The starting design is an antibody Fv modelled against the helical face of bacteriohemerythrin from Bacillota. Every structure and outcome here is a computed prediction, plausible but not verified by experiment.

Target: MIQWKESYRLGIEEIDEQHKKLFEIANRAYELLKNDFVTDKYDRIVDIIEELKDYAVYHFSFEEKYMASIKYRKLFSHKVIHDDFIAKINEVDLDNVDESQDEYLLGILDFVVQWIEQHILGTDRQYVS

Starting design: VH: EVQLQESGPSLVKPSQTLSLTCSVTGDSVSDYSWSWIRKFPGNKLEYMGYITTNGDTAYHPSLKSRISITRDTSKNQYYLQLNSVTTEDTATYYCARRRLEYWGQGTSVTVSS VL: DIVLTQSPATLSVTPGDSVSLSCRASQSVYSMVHWYQQKSHESPRLLIKYASKLMSGIPSRFSGSGSGTDFTLSINSVETEDFGMYFCQQTADLIFTFGGGTKLEIK

Computed backbone of the complex, before any changes:
Amino acid sequence: MIQWKESYRLGIEEIDEQHKKLFEIANRAYELLKNDFVTDKYDRIVDIIEELKDYAVYHFSFEEKYMASIKYRKLFSHKVIHDDFIAKINEVDLDNVDESQDEYLLGILDFVVQWIEQHILGTDRQYVS
Amino acid sequence: EVQLQESGPSLVKPSQTLSLTCSVTGDSVSDYSWSWIRKFPGNKLEYMGYITTNGDTAYHPSLKSRISITRDTSKNQYYLQLNSVTTEDTATYYCARRRLEYWGQGTSVTVSS
Amino acid sequence: DIVLTQSPATLSVTPGDSVSLSCRASQSVYSMVHWYQQKSHESPRLLIKYASKLMSGIPSRFSGSGSGTDFTLSINSVETEDFGMYFCQQTADLIFTFGGGTKLEIK
Repeated sequence: MIQWKESYRLGIEEIDEQHKKLFEIANRAYELLKNDFVTDKYDRIVDIIEELKDYAVYHFSFEEKYMASIKYRKLFSHKVIHDDFIAKINEVDLDNVDESQDEYLLGILDFVVQWIEQHILGTDRQYVS
Repeated sequence: EVQLQESGPSLVKPSQTLSLTCSVTGDSVSDYSWSWIRKFPGNKLEYMGYITTNGDTAYHPSLKSRISITRDTSKNQYYLQLNSVTTEDTATYYCARRRLEYWGQGTSVTVSS
Repeated sequence: DIVLTQSPATLSVTPGDSVSLSCRASQSVYSMVHWYQQKSHESPRLLIKYASKLMSGIPSRFSGSGSGTDFTLSINSVETEDFGMYFCQQTADLIFTFGGGTKLEIK
């Protein structure tokens, strides 16, 4: 369901592989959420969302080092975008889960996936070529 | 409740392979990521590595040539293998869920001739 | 490799004192710092995740703050049960690292 698309390719192998990994992690949470045969899935979905947060931070740090290595002029404004995203996802409340958990978790996943996609296609593309 | 228990030898000779087992109850090993941590004499902690729900692994760079973390989902266990040990590998070894919210009791391993 | 430097190495206090423990990272780790307590003969126990989020079951006298490179664990009115080792850990890299620890001991 949530998939890497070739239109996301920037041409920097390690960054492209990290972007693919972000979508892979998000897809694991999404597929588990959509599985109606699993009744005690929320703790597992929260664990995958936490993995996604960790990997996003690793990826942003790697990406910022890359931008520094090529002396990208807009590095600091790009880093502000990364900092803001991490602050937002760390404030998300995953401890308060009840009968509307699927919709809440789906909303979190949709936000993260849309953010990553728009970030790659808009913001990240600016530092290549 | 999630419970983890380490098992394995307490004494290993230099140049041998250290093999430890973590037995998990309360969770399925296939549903989470699992890690190995060790505590050296002098209270220094080292995160050795982990295995993910997909079976992918990540290892501390200082251990990359000697470490293997594997799992057996049918036994609900995961394993540490550390090759070519030296006295520097003497430590208390812990298994834990990847984010370290649940820990085993720890098992003391001495590497000595 | 991300190095976490904890200070002081040892902190001697009387029960009832309030204390702050420092953790400084060699590069930005955003808010990806977690704090653990380890008492004698016990396994480490997670106290705080993501710099400031107190784990369920941990007394409210514990709090955390910081982002980027400088992080603080605060204990308001230390109790006798709080003595032991405290470790910070980062998860901003693929392989996590720990600080060297601060020993909280009775004066």

Numbering runs sequentially along each chain rather than following an antibody scheme. Binder residues carry a VH or VL prefix, and residues without one belong to the target.

The design straddles an acidic stretch of helix. In CDR-H3, VH R97, VH R99 and VH R98 form salt bridges with D43, D47 and D54 respectively, while VH E101 lies near the like-charged D47. In CDR-H1, VH D31 pairs with R44, and VH Y32 rests against R44 and D47 and hydrogen-bonds to D43. Further along, VL Y50 meets E50, K53 and N90, VL M32 touches D54 and V57, VL Y30 covers V57, D83 and I86, and VL L94 leans on Y55 and Y58.

Each trial edits the best design so far, called the reference, and is compared with it.

Carrying VH Y32→I/T53→I in trial 1, the binder is predicted to attach less firmly. In CDR-H1, VH I32 touches D43 and D47 but gives up the tyrosine's hydrogen bond and its contact with R44. In CDR-H2, VH I53 trades a glancing contact with R28 for packing against I48. The new hydrophobic contact may not repay the losses, though either edit could be responsible. The reference is unchanged.

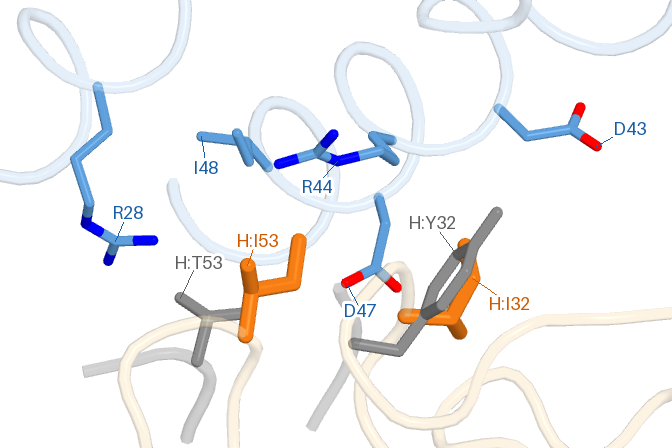
VH Y32→I/T53→I near R28, D43, R44, D47 and I48, with old side chains in gray, new ones in orange and target residues in blue. The close-ups each come from a single predicted structure, whose polar contacts are dashed; a bond that most other predictions lack is treated as absent in the text.

Here's the takeaway for trial 2, VL Y30→R/K49→L: predicted binding holds about steady. In CDR-L1, VL R30 exchanges the ring's packing over V57, D83 and I86 for salt bridges to E64 and D83 and a hydrogen bond to S61. It also approaches the positive K79, so gains and costs may roughly cancel. Framework residue VL K49 only grazed E50, and the leucine finds no lasting partner. Neither edit is kept.

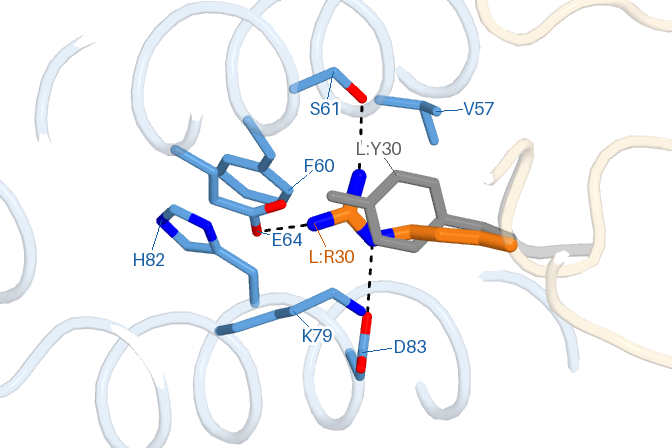
VL Y30→R among V57, S61, E64, K79 and D83.

What VH V29→I/Y32→L does to predicted binding in trial 3 is strengthen it. VH L32 loses the hydrogen bond to D43 but, unlike the isoleucine in trial 1, stays against both R44 and D47. VH position 29 makes no stable target contact with either side chain. Nearby, R44 loses its salt bridge to VH D31 and gains one to VH D27, plus a backbone hydrogen bond involving VH S28. This suggests that CDR-H1 settles differently, through either edit or both. The pair enters the reference.

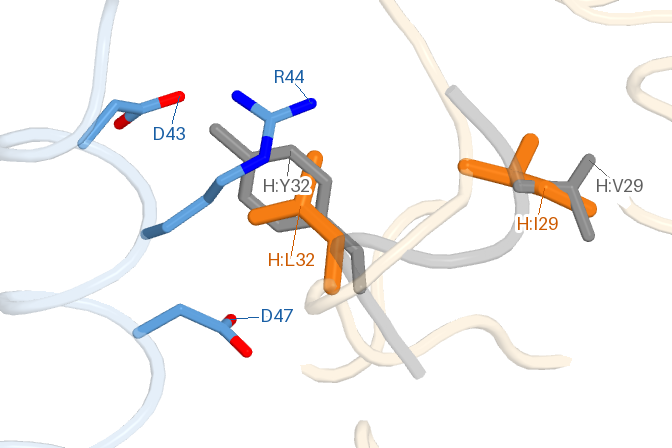
VH V29→I/Y32→L beside D43, R44 and D47.

Engineered into the reference in trial 4, VH L32→R/R99→L is predicted to loosen binding greatly. The variant cannot be placed reliably on the target, so its contacts are unknown. Previously VH L32 lay against R44 and D47, and VH R99 against E50. Putting a positive charge beside R44 while removing one from the acidic stretch is a plausible cause, but the effects cannot be separated. Both edits are dropped.

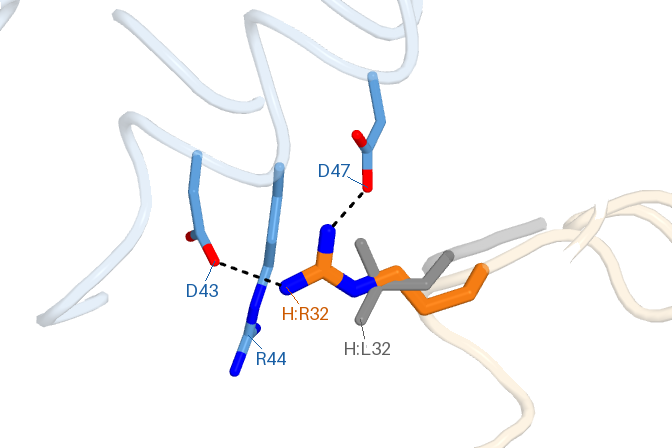
VH L32→R with D43, R44 and D47.

Trial 5 is the VH R99→K/VL M32→H variant, and the predicted verdict is an improved binder. Where the arginine simply touched E50, VH K99 forms salt bridges with D47 and E50. In CDR-L1, VL H32 extends the methionine's contact with V57 to K53 and D54, and a polar ring seems well suited to that partly charged surface. VL K49 also pairs with E50 and VH D31 regains R44, although some backbone hydrogen bonds around CDR-H1 disappear. The edits share the credit, and both are carried forward.

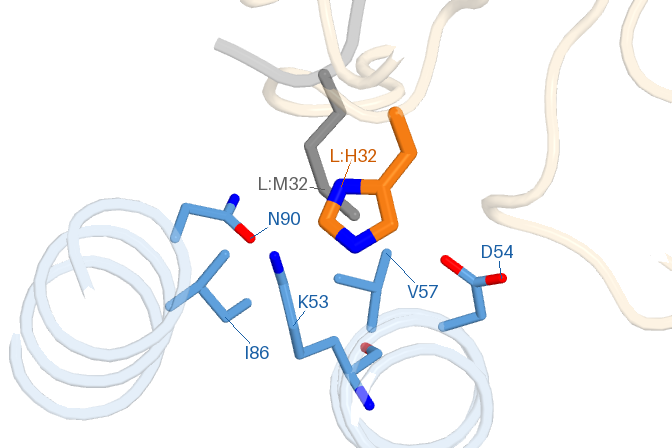
VL M32→H among K53, D54, V57, I86 and N90.

Carrying VL T91→S in trial 6, the binder is expected to attach more firmly. This CDR-L3 edit stands alone, so the gain can be assigned to it. Serine keeps the threonine's hydrogen bond to D54 and loses its packing there. The contacts do not show why that helps, but dropping a methyl group may ease crowding around the carboxylate. VL S91 joins the reference.

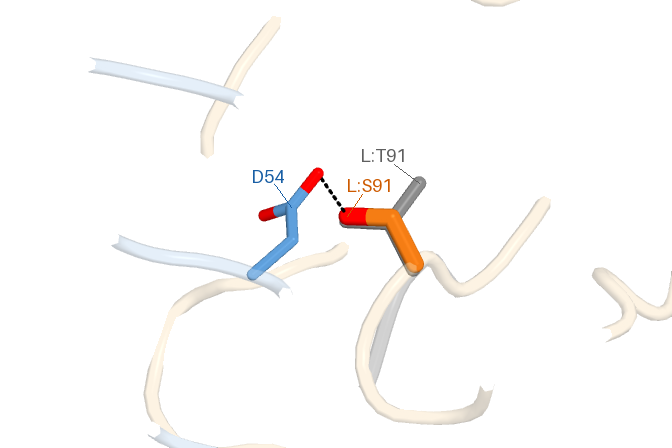
VL T91→S next to D54.

The takeaway for trial 7, VL K53→P/A92→M, is that predicted binding deteriorates sharply. In CDR-L2, VL P53 only brushes D95, as the lysine did. In CDR-L3, VL M92 presses against V57, where alanine skimmed V57 and Y58. These modest changes do not explain so large a loss. Proline might strain its loop, or methionine might be too bulky. The reference stands.

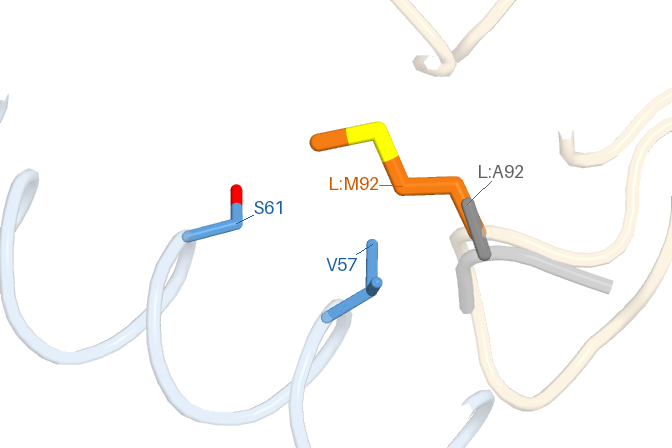
VL A92→M near V57 and S61.

What VH T53→V/VL L94→F does to predicted binding in trial 8 is weaken it. VH V53 keeps the contact with R28 but lacks threonine's hydroxyl. In CDR-L3, leucine reached both Y55 and Y58, whereas VL F94 reaches only Y58, so the flat ring may fit this spot less well. However, trial 1 also made VH position 53 hydrophobic and also fared worse. Neither edit is retained.

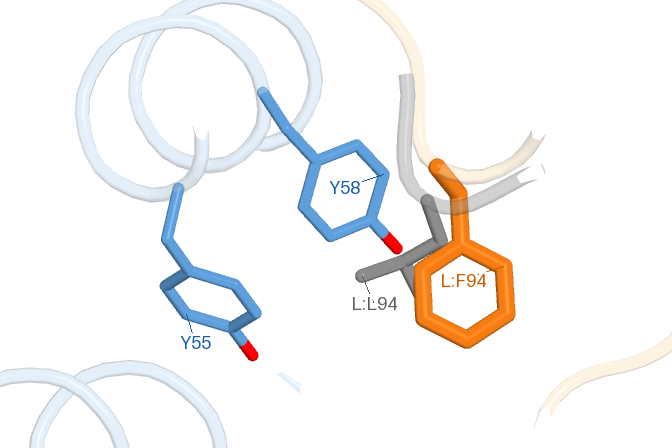
VL L94→F beside Y55 and Y58.

Built into the reference in trial 9, VL Y30→D/S31→H loosens modelled binding severely, and no trustworthy bound arrangement emerges. VL Y30 had covered V57, D83 and I86 and hydrogen-bonded to D83, while its CDR-L1 neighbor VL S31 lightly touched N90. Aspartate would remove the ring and bring negative charge toward D83. That could explain why this pair fails where the arginine variant of trial 2 held level, although the larger VL H31 may contribute. Both edits are discarded.

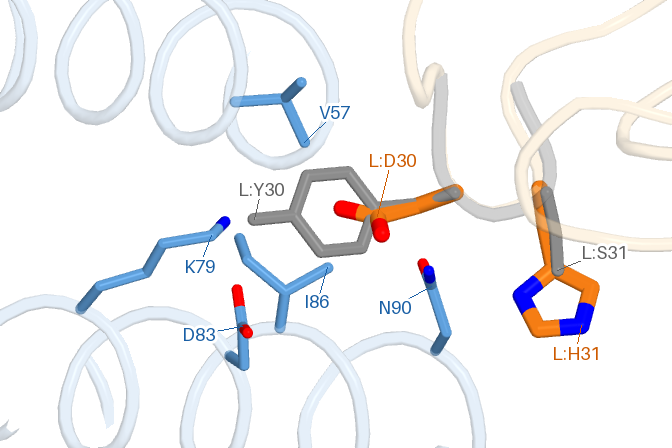
VL Y30→D/S31→H laid onto the reference's pose, with V57, K79, D83, I86 and N90.

Trial 10 is the VH K99→R/E101→R variant, and the predicted verdict is an improved binder. By this point VH K99 pairs only with E50. The restored arginine lies along D47, E50, E51 and D54, forming salt bridges with E51 and D54. VH R101 has no persistent target contact, but it removes the negative charge near D47. Since a lysine at VH position 99 accompanied a gain in trial 5, arginine need not be inherently superior, and the charge reversal may matter as much. Both edits enter the reference.

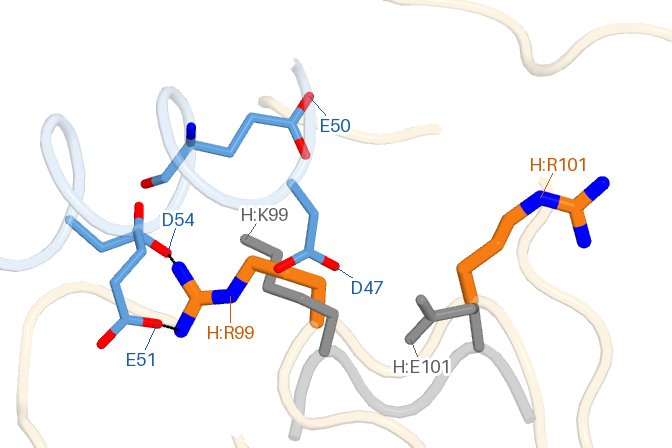
VH K99→R/E101→R with D47, E50, E51 and D54.

Carrying VH R98→S in trial 11, the binder is predicted to attach with about equal firmness. The arginine's salt bridge to E51 gives way to a serine hydrogen bond with D47. This single edit suggests that the bridge is dispensable here, perhaps because VH R99 also pairs with E51 in the reference. VH R98 stays.

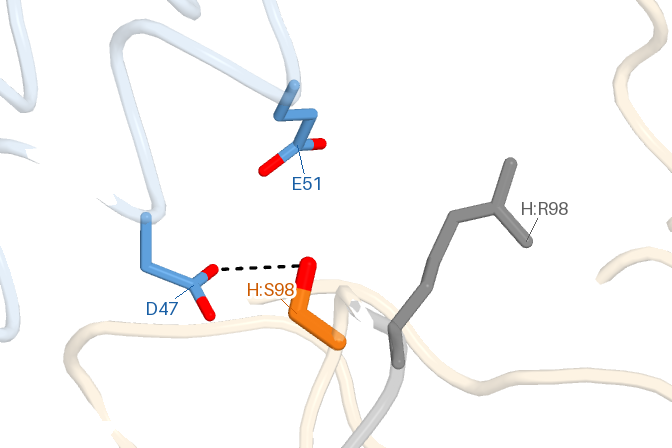
VH R98→S near D47 and E51.

Here's the takeaway for trial 12, VH L32→Y/R99→K: predicted binding deteriorates badly. The variant has no dependable placement. In the reference, VH L32 nestles against R44, D47 and I48, and VH R99 spans the acids from D47 to D54. Both replacements appeared in earlier references, so neither is unacceptable in itself. The interface may have shifted enough that they no longer fit together. The reference is kept.

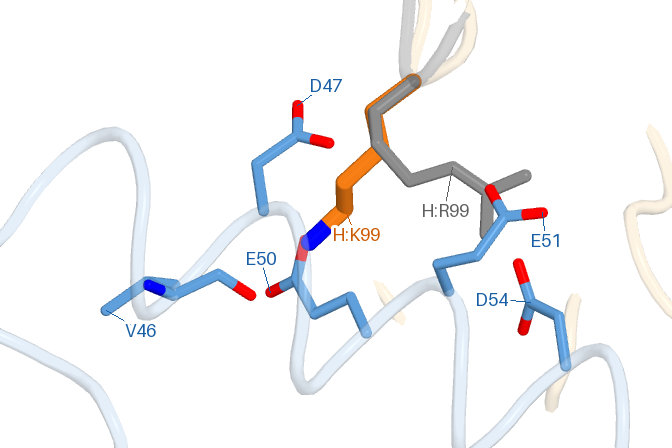
VH R99→K laid onto the reference's pose, with D47, E50, E51 and D54.

What VH D31→M/R98→K does to predicted binding in trial 13 is weaken it greatly. VH M31 touches the target's L32 and R44 but cannot form the aspartate's salt bridge, and VH K98 makes only faint contact with E51. Packing against I48 and R28 and the hydrogen bond from VH N54 to E24 also go, despite some new polar contacts elsewhere. Because trial 11 tolerated losing the VH R98 bridge, suspicion falls more on the methionine, though lysine is not cleared. Neither edit is adopted.

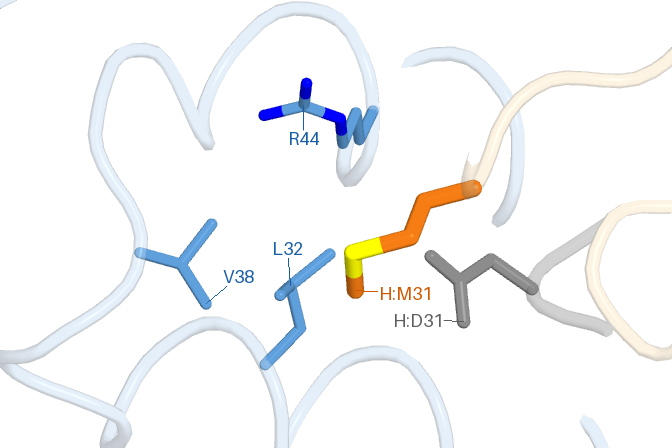
VH D31→M near the target's L32, V38 and R44.

Engineered into the reference in trial 14, VH R99→S/VL K53→R is predicted to roughly preserve binding. VH S99 gives up the bridges to E51 and D54 and hydrogen-bonds to D47. Meanwhile VH R101 engages D47 and E50, and VH Y102 bonds to D43, which probably compensates. VL R53 remains near the target's like-charged K53 and loses the hydrogen bond to the backbone of V92. The reference does not change.

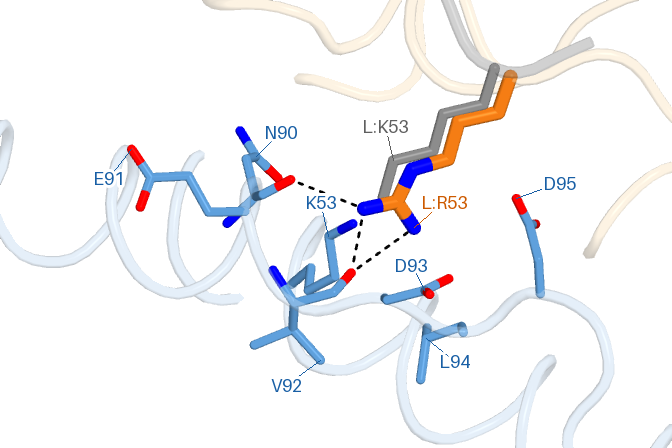
VL K53→R near the target's K53, N90, V92 and D95.

The best design overall is the one from trial 10. It differs from the start by VH V29→I/Y32→L/E101→R and VL M32→H/T91→S. Its predicted binding is far better than the start's, and its interface is modelled with confidence.

Final design: VH: EVQLQESGPSLVKPSQTLSLTCSVTGDSISDLSWSWIRKFPGNKLEYMGYITTNGDTAYHPSLKSRISITRDTSKNQYYLQLNSVTTEDTATYYCARRRLRYWGQGTSVTVSS VL: DIVLTQSPATLSVTPGDSVSLSCRASQSVYSHVHWYQQKSHESPRLLIKYASKLMSGIPSRFSGSGSGTDFTLSINSVETEDFGMYFCQQSADLIFTFGGGTKLEIK

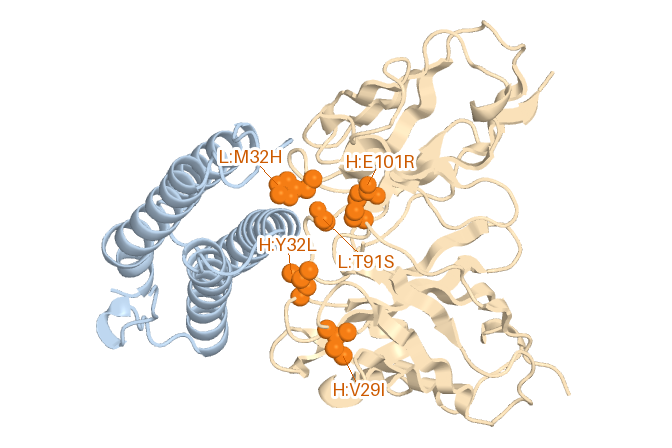
The whole final complex, with the target in pale blue, the binder in pale orange and side chains that differ from the start as orange spheres.

For this target, the predictions favor a positively charged CDR-H3 facing D43, D47, E50, E51 and D54. VH R97, VH R98 and VH R99 supply the salt bridges, helped by VL K49. Serine is tolerated at VH position 98 or 99 in designs that keep the neighboring arginines, so the overall charge seems to matter more than any one pairing. R44 appears to suit an acidic VH D31, with VH L32 providing compact hydrophobic packing toward I48.

Around D54, the predictions favor a small hydroxyl side chain, VL S91, alongside the hydrogen-bonding rings of VL H32 and VL Y50. Beyond it, VL Y30 suits V57, D83 and I86, with arginine a possible alternative, and VL L94 suits Y55 and Y58.

The predictions argue against acidic side chains near D47 or D83, positive charge beside R44, and hydrophobic replacements for VH D31 or VH T53. They also discourage extra bulk in CDR-L3 and proline at VL position 53. Most of these cautions come from paired edits, so they are less certain than the preference for VL S91, which was tested alone.